Mutations in a minibinder against a MarR family regulator

The target was a DNA-binding transcriptional regulator of the MarR family from Actinomycetes, possibly one domain of the full protein.

Target sequence: MPPTEERAAIVRALQRLTASSQHLADTFAARQGLHPTDLEALLHVMQAETEGTPLTAGALGEALSLTSGSVTGVVDRLVASGHVERRRDAADRRRVLLFHAPEARAVAAEFFAPIGRLSDAVMDTFDDAELATVRRYLEAMTDAVDAARQT

The binder was a 71-residue helical miniprotein.

Starting sequence: SDEYYDSMSTEELLRRAEQASRMMDRVADRMAERLARGLRDGDTYFLLFLLYAIGAIYSKATTRLFRRRAQ

The two are predicted to dock like this:
């Protein structure tokens, strides 16, 4: 394959991989009965918990630019679907905090385990030098895109 | 399919893409640490879920930003 055709093939492959990856996340959300905002809210809840600053519904609404009514609907869906739990703040019992439900962690892990195993199998078909080249390409392209990004 | 993102202002789309990018960096670092230790368990696959979910949000926001600049 001529070098110009190879470069075009790589660009197309990256675009297809991105689309396929998005479809996988959408499939998971749909199977869990989650709206797009519900998935985004869940990510915020988990990130805040990891940082040691669990969110109230109000803070979640601010992060997502949602009205109080809209964020209440999101939280209610996440609790009903078993992804989020409400717990009282030990330091201020008037505050209710949002946490990722432990059972939901296992559900996500089970759905994504086959993808993880398939990814490992794919990487096993490449030798170490080939994988190092792929890593170098991906890192260099990321740096180029970051350098080109304007505010 | 994602009318929610279609209704956002350009400023809000930028904010969401930036948030997603920062989350992705943190999750990718944790996943890399687990993979370096050879850990192929439920915690690693949960991090894989997070990467895919954050990536989808990032892609939906940046796609809309790109389309608006092309108009």
């Amino acid at each position: 394959m001529p070098p110009t055709e190879e470069r075009a093939a790589i660009v197309r492959a990256l675009q297809r991989l991105t689309a396929s990856s998005q479809h996988l996340a959408d499939t998971f959300a749909a199977r869990q009965g989650l709206h797009p905002t519900d998935l985004e809210a869940l990510l915020h809840v988990m990130q805040a918990e990891t940082e040691g600053t669990p969110l109230t519904a109000g803070a979640l609404g601010e992060a997502l630019s949602l009205t109080s009514g809209s964020v209440t609907g999101v939280v209610d869906r996440l609790v009903a679907s078993g992804h989020v739990e409400r717990r009282r703040d030990a330091a201020d019992r008037r505050r209710v905090l949002l946490f990722h439900a432990p059972e939901a962690r296992a559900v996500a892990a089970e759905f994504f385990a086959p993808i993880g195993r398939l990814s490992d199998a794919v990487m096993d078909t490449f030798d170490d030098a080939e994988l190092a080249t792929v890593r170098r390409y991906l890192e260099a392209m990321t740096d180029a895109v970051d350098a080109a990004r304007q505010t | 399919s994602d009318e929610y993102y279609d209704s956002m202002s350009t400023e809000e789309l930028l904010r969401r893409a930036e948030q997603a990018s920062r989350m992705m960096d943190r999750v990718a670092d944790r996943m890399a640490e687990r993979l370096a230790r050879g850990l192929r368990d439920g915690d690693t696959y949960f991090l894989l879920f997070l990467l895919y979910a954050i990536g989808a949000i990032y892609s939906k926001a940046t796609t809309r930003l790109f389309r608006r600049r092309a108009q």

The site was mostly helical. The binder's third helix lay against a nonpolar surface that included target Phe28, Leu39, Leu43, Met46, Phe112 and Ile115, bordered by charged target residues such as Glu40, Arg105 and Asp120. Nothing was measured; all structures and effects on binding came from computation. Each variant was built on, and compared with, the best design so far, called the parent. Mutations always refer to the binder.

1. Tyr4Asn. Judged against the parent, this variant's predicted hold on the target was far looser. Tyr4, in the first helix, had packed against target Thr37, whereas asparagine made no lasting contact. The short polar side chain probably could not cover the surface that the ring had reached.

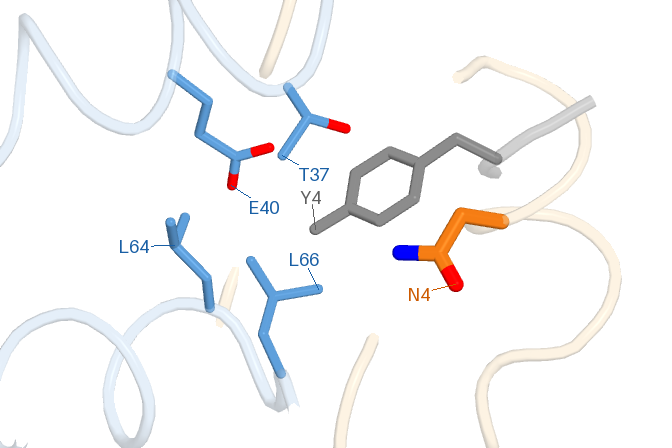
Tyr4Asn near target Thr37 and Glu40, with the old side chain in gray, the new one in orange and target residues in blue. In every panel, a dashed line is a polar contact in that particular model; only those that persist from model to model count as bonds in the text.

2. Tyr45Arg. The computed consequence was greatly weakened binding. In the third helix, Tyr45 had rested on target Ala109, Ala113 and Gly116; arginine only grazed Ala113, Gly116 and Arg117. Such small residues leave a shallow surface that likely suits a flat ring better than a flexible, charged chain.

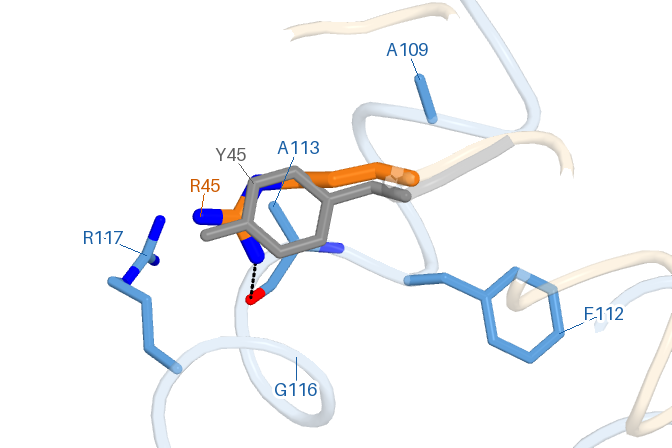
Tyr45Arg with target Ala109, Ala113, Gly116 and Arg117.

3. Arg15Gln. Predicted binding was worse than the parent's. From the second helix, Arg15 had hydrogen-bonded to target Ser65 and the backbone of target Ala63. Glutamine merely brushed both, suggesting that it was too short to keep those bonds in this pose.

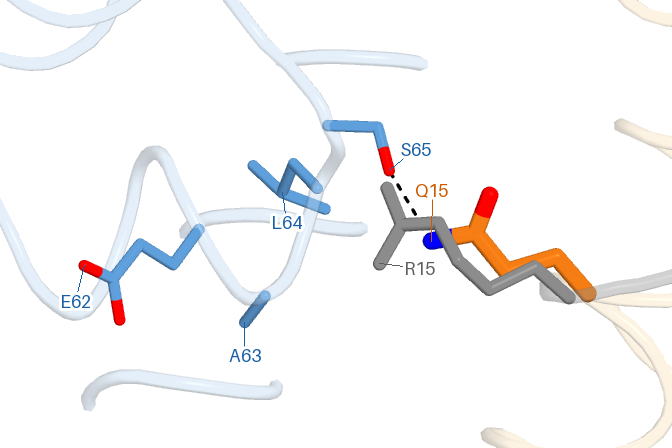
Arg15Gln with target Ala63 and Ser65.

4. Tyr52Gln. This variant was predicted to stick less well than the parent. Tyr52, in the third helix, had packed against target Ser21, Leu24, Phe112 and Ile115. Glutamine kept only faint contact with the first two, and binder Leu48 and Phe49 lost packing as well. The ring appeared to support a wider nonpolar cluster.

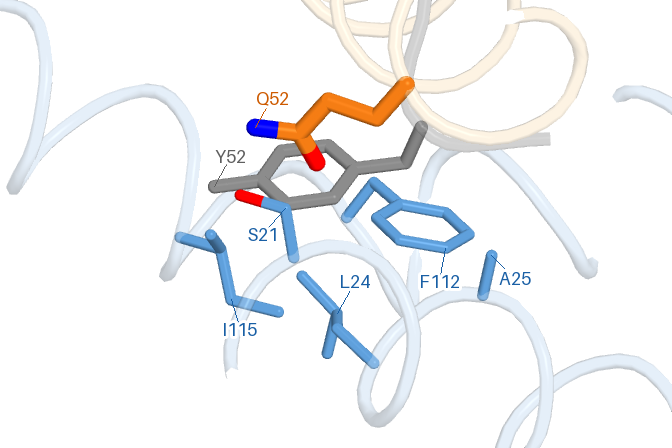
Tyr52Gln with target Ser21, Leu24, Phe112 and Ile115.

5. Ala53Phe. The modelled hold on the target was far looser than the parent's. Phenylalanine met the same target residues as alanine, Leu39 and Leu43, but binder Tyr45, Phe49 and Lys60 each lost a packing partner. The added bulk may have displaced the third helix, a cost that new contacts from binder Tyr4 and Met23 did not offset.

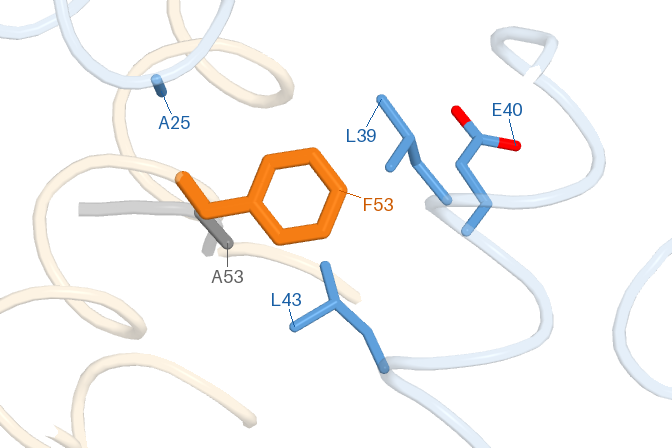
Ala53Phe with target Leu39 and Leu43.

6. Tyr52Glu. The predicted result was much weaker binding. Like glutamine, glutamate gave up the ring's packing on target Phe112 and Ile115, and it only skimmed target Ser21, Leu24 and Ala25. Its larger penalty plausibly reflected the extra cost of placing a charge in nonpolar surroundings.

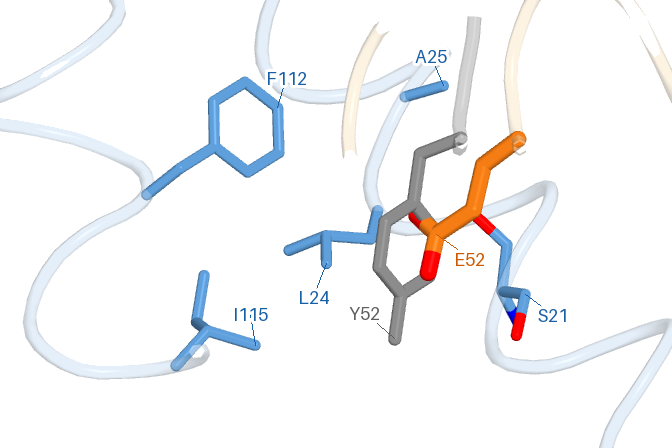
Tyr52Glu with target Ser21, Leu24, Phe112 and Ile115.

7. Met24Leu. Computed binding was better than the parent's. Neither side chain at this second-helix position held a stable contact with the target, but binder Tyr45 and Leu48 both gained packing on target Phe112. The effect seemed indirect, perhaps through how the binder's helices settled together. This variant became the parent.

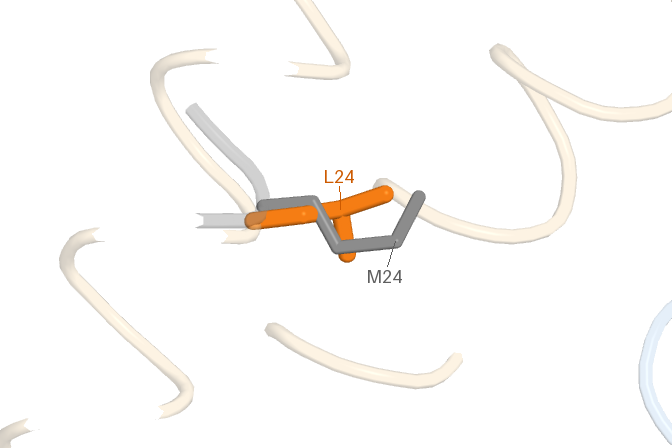
Met24Leu, with no target residue near enough to be drawn.

8. Gly42Glu. The binder bearing this mutation was expected to stick better than the parent. Glycine, early in the third helix, had scarcely reached target Ala109, while glutamate packed against both Ala106 and Ala109. Glutamate also favors a helix more than glycine does, and its charge may have suited nearby target Arg105. Although binder Arg26 lost its salt bridge to target Glu51, the variant became the parent, carrying Met24Leu + Gly42Glu.

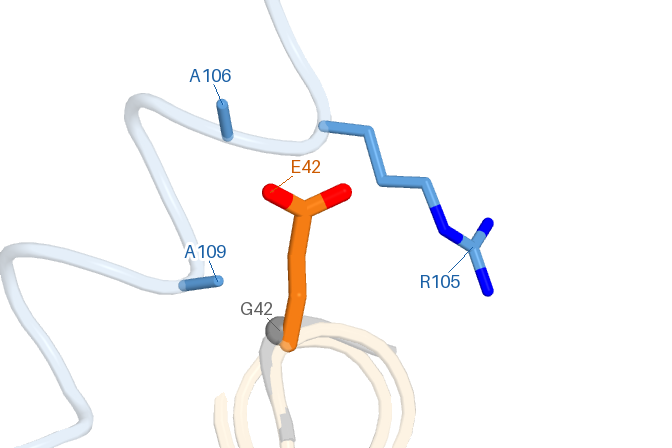
Gly42Glu with target Arg105, Ala106 and Ala109.

9. Arg26Asp. The predicted hold was neither firmer nor looser than the parent's. By now Arg26, in the second helix, only brushed target Gln47, and aspartate made no persistent contact. There was apparently little for the charge reversal to disturb. The parent was kept.

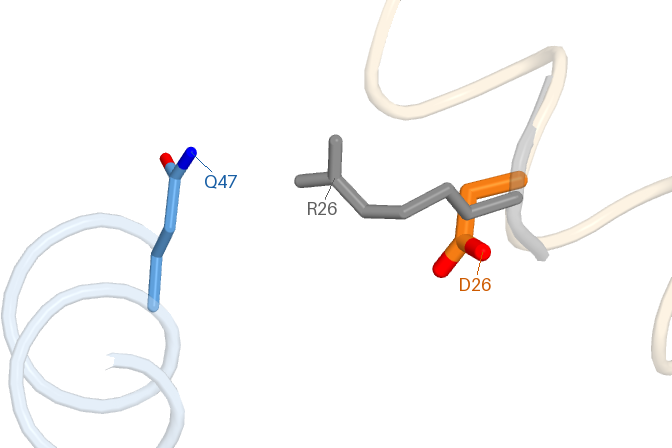
Arg26Asp with target Gln47.

10. Tyr5Phe + Arg15Asp. The modelled consequence was preserved binding. Removing the hydroxyl of Tyr5, in the first helix, cost its hydrogen bond to target Glu40, which appeared dispensable in this pair. Arg15 no longer held the target in this parent, and neither did aspartate, which may explain the contrast with Arg15Gln. Neither mutation was carried forward.

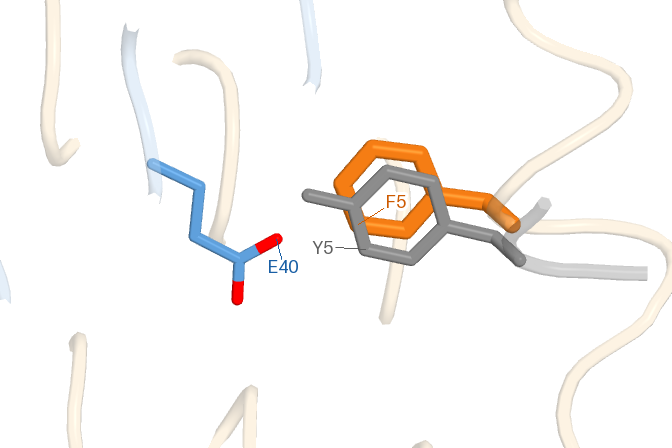
Tyr5Phe with target Glu40.

11. Met23Ile. Predicted binding was on par with the parent's. Met23 had packed against target Gln47 from the second helix, and the shorter, branched isoleucine lost that contact. Binder Tyr52 also slipped off target Ile115. These contacts seemed to contribute little, and the parent stood.

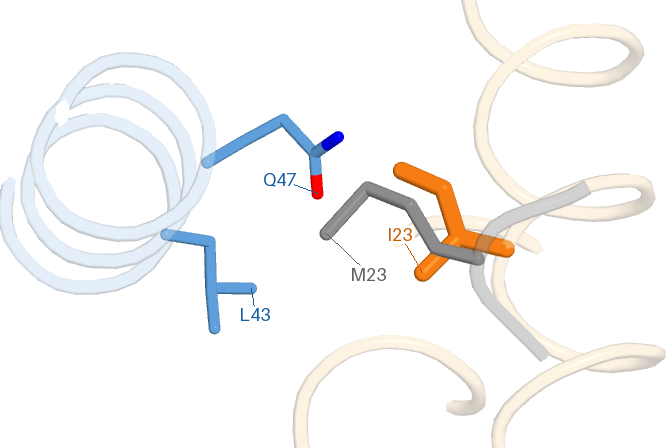
Met23Ile with target Leu43 and Gln47.

12. Arg15Leu. This variant was computed to stick about as well as the parent. Neither arginine nor leucine engaged the target consistently. Together with the aspartate variant, this suggested that the position tolerated very different chemistry once its hydrogen bonds were gone. Arg15 was retained.

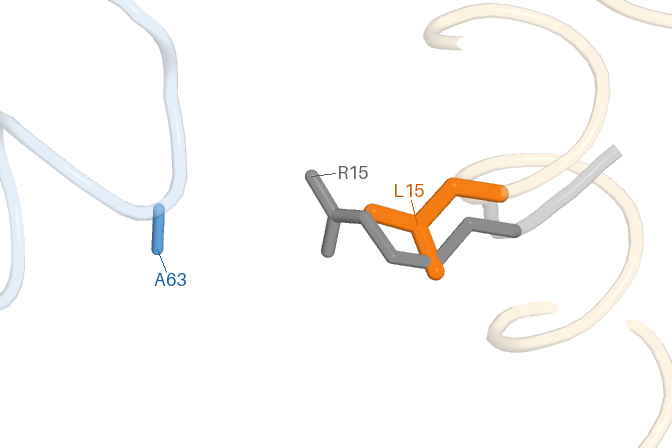
Arg15Leu with target Ala63.

13. Phe46Asn + Phe49Trp. Against the parent, the predicted hold was firmer. Both positions lay in the third helix. Phe46 had packed on target Met46, His100, Arg105 and Ala108; asparagine stayed against Arg105 and added a hydrogen bond to its backbone. Tryptophan kept the contacts of Phe49 with target Phe28, Leu39, Ala108 and Phe112 and extended to Ala29, Leu43 and Met46. Either the polar bond or the fuller packing could have helped, and this variant alone could not separate them. It became the parent.

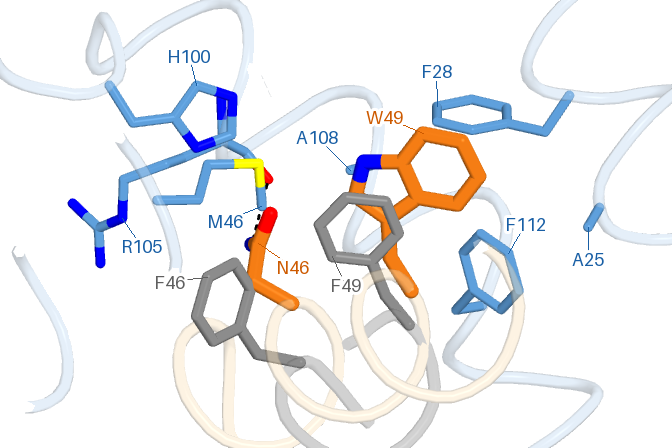
Phe46Asn + Phe49Trp with target Phe28, Met46, Arg105, Ala108 and Phe112.

14. Glu42Tyr + Ala53Ile. The computed effect was greatly weakened binding. In this parent, Glu42 formed a salt bridge with target Arg105. Tyrosine gave that up, instead packing on target Ala106 and Ala109 and hydrogen-bonding to Glu110. Isoleucine reached target Leu39 as well as the Leu43 that alanine had touched. The lost charge pair and crowding at position 53, as suspected for Ala53Phe, were both possible causes.

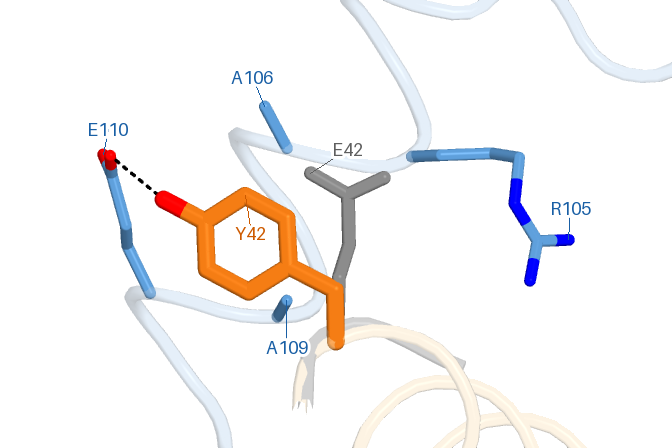
Glu42Tyr with target Arg105, Ala106, Ala109 and Glu110.

15. Asp43Val. Predicted binding was far worse than the parent's. Asp43, near the start of the third helix, had formed a salt bridge with target Arg105, which valine cannot do. The variant could not be placed reliably on the target, so its contacts were unknown. Loss of the salt bridge was a plausible cause, though valine may also have unsettled the helix.

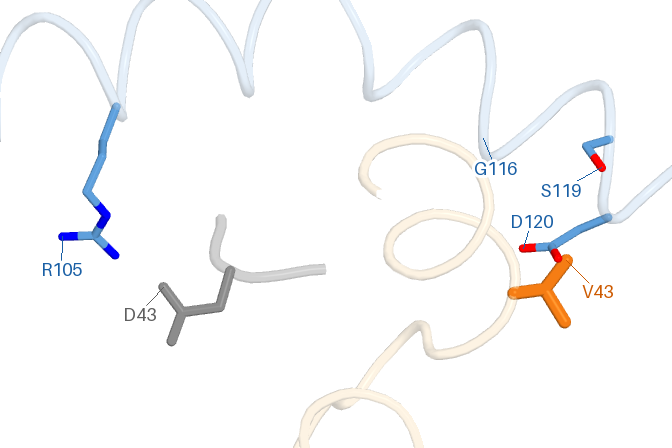
Asp43Val, laid onto the parent's pose, with target Arg105 and Asp120.

16. Trp49Phe. The binder with this reversion was expected to stick as well as the parent. Phenylalanine lost target Ala29 and Leu39 but gained Leu42, and it still packed on Phe28, Leu43, Met46, Ala108 and Phe112. Either ring therefore seemed adequate. Because binder Asn46 remained, the result pointed to Phe46Asn as the likelier source of the earlier paired gain. The parent kept Trp49.

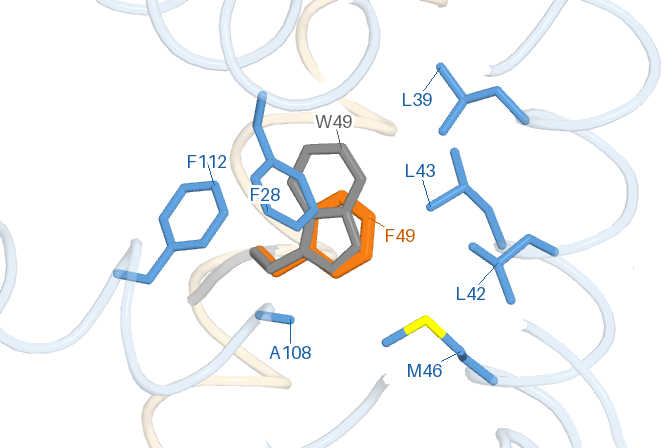
Trp49Phe with target Phe28, Leu43, Met46 and Phe112.

17. Leu50Met. The modelled hold was about as firm as the parent's. Methionine kept this third-helix position's packing on target Leu43 and Met46 and added Gln47. Meanwhile, binder Leu47 lost target Thr50 and binder Trp49 lost target Leu43, so the changes may have cancelled. The parent was unchanged.

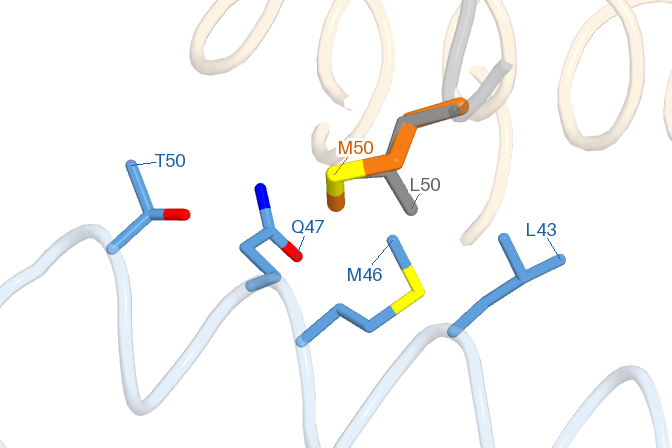
Leu50Met with target Leu43, Met46, Gln47 and Thr50.

The best design overall was the variant from paragraph 13, carrying Met24Leu + Gly42Glu + Phe46Asn + Phe49Trp. It was predicted to bind far better than the starting design, with a confidently modelled interface.

Final sequence: SDEYYDSMSTEELLRRAEQASRMLDRVADRMAERLARGLRDEDTYNLLWLLYAIGAIYSKATTRLFRRRAQ

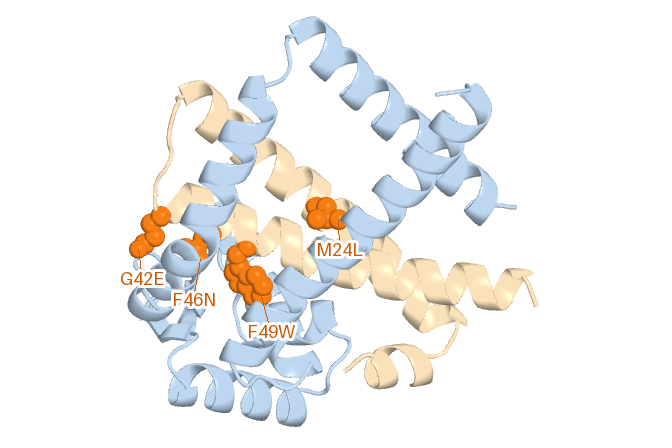
The final complex, with the target in pale blue, the binder in pale orange and side chains that differ from the start as orange spheres.

Taken together, the predictions favored a binder whose third helix laid aromatic rings on the target's nonpolar surface: Tyr45 over target Ala109 and Ala113, tryptophan or phenylalanine at 49 against target Phe28 and Phe112, and Tyr52 beside target Leu24 and Phe112. Between these contacts, they favored a small alanine at 53 and accepted leucine or methionine at 50, both facing target Leu43. Around target Arg105, they favored acidic side chains at binder positions 42 and 43 and a backbone-bonding asparagine at 46.

Outside that helix, the predictions favored Tyr4 against target Thr37 and leucine at binder position 24, which apparently acted indirectly. Binder positions 5, 15, 23 and 26 tolerated the changes tried in later designs, although Arg15 seemed to matter while it was hydrogen-bonded to the target. The changes to avoid, by these predictions, were replacing the rings at 4, 45 or 52 with polar or charged side chains, adding bulk at 53, and removing the acidic partners of target Arg105.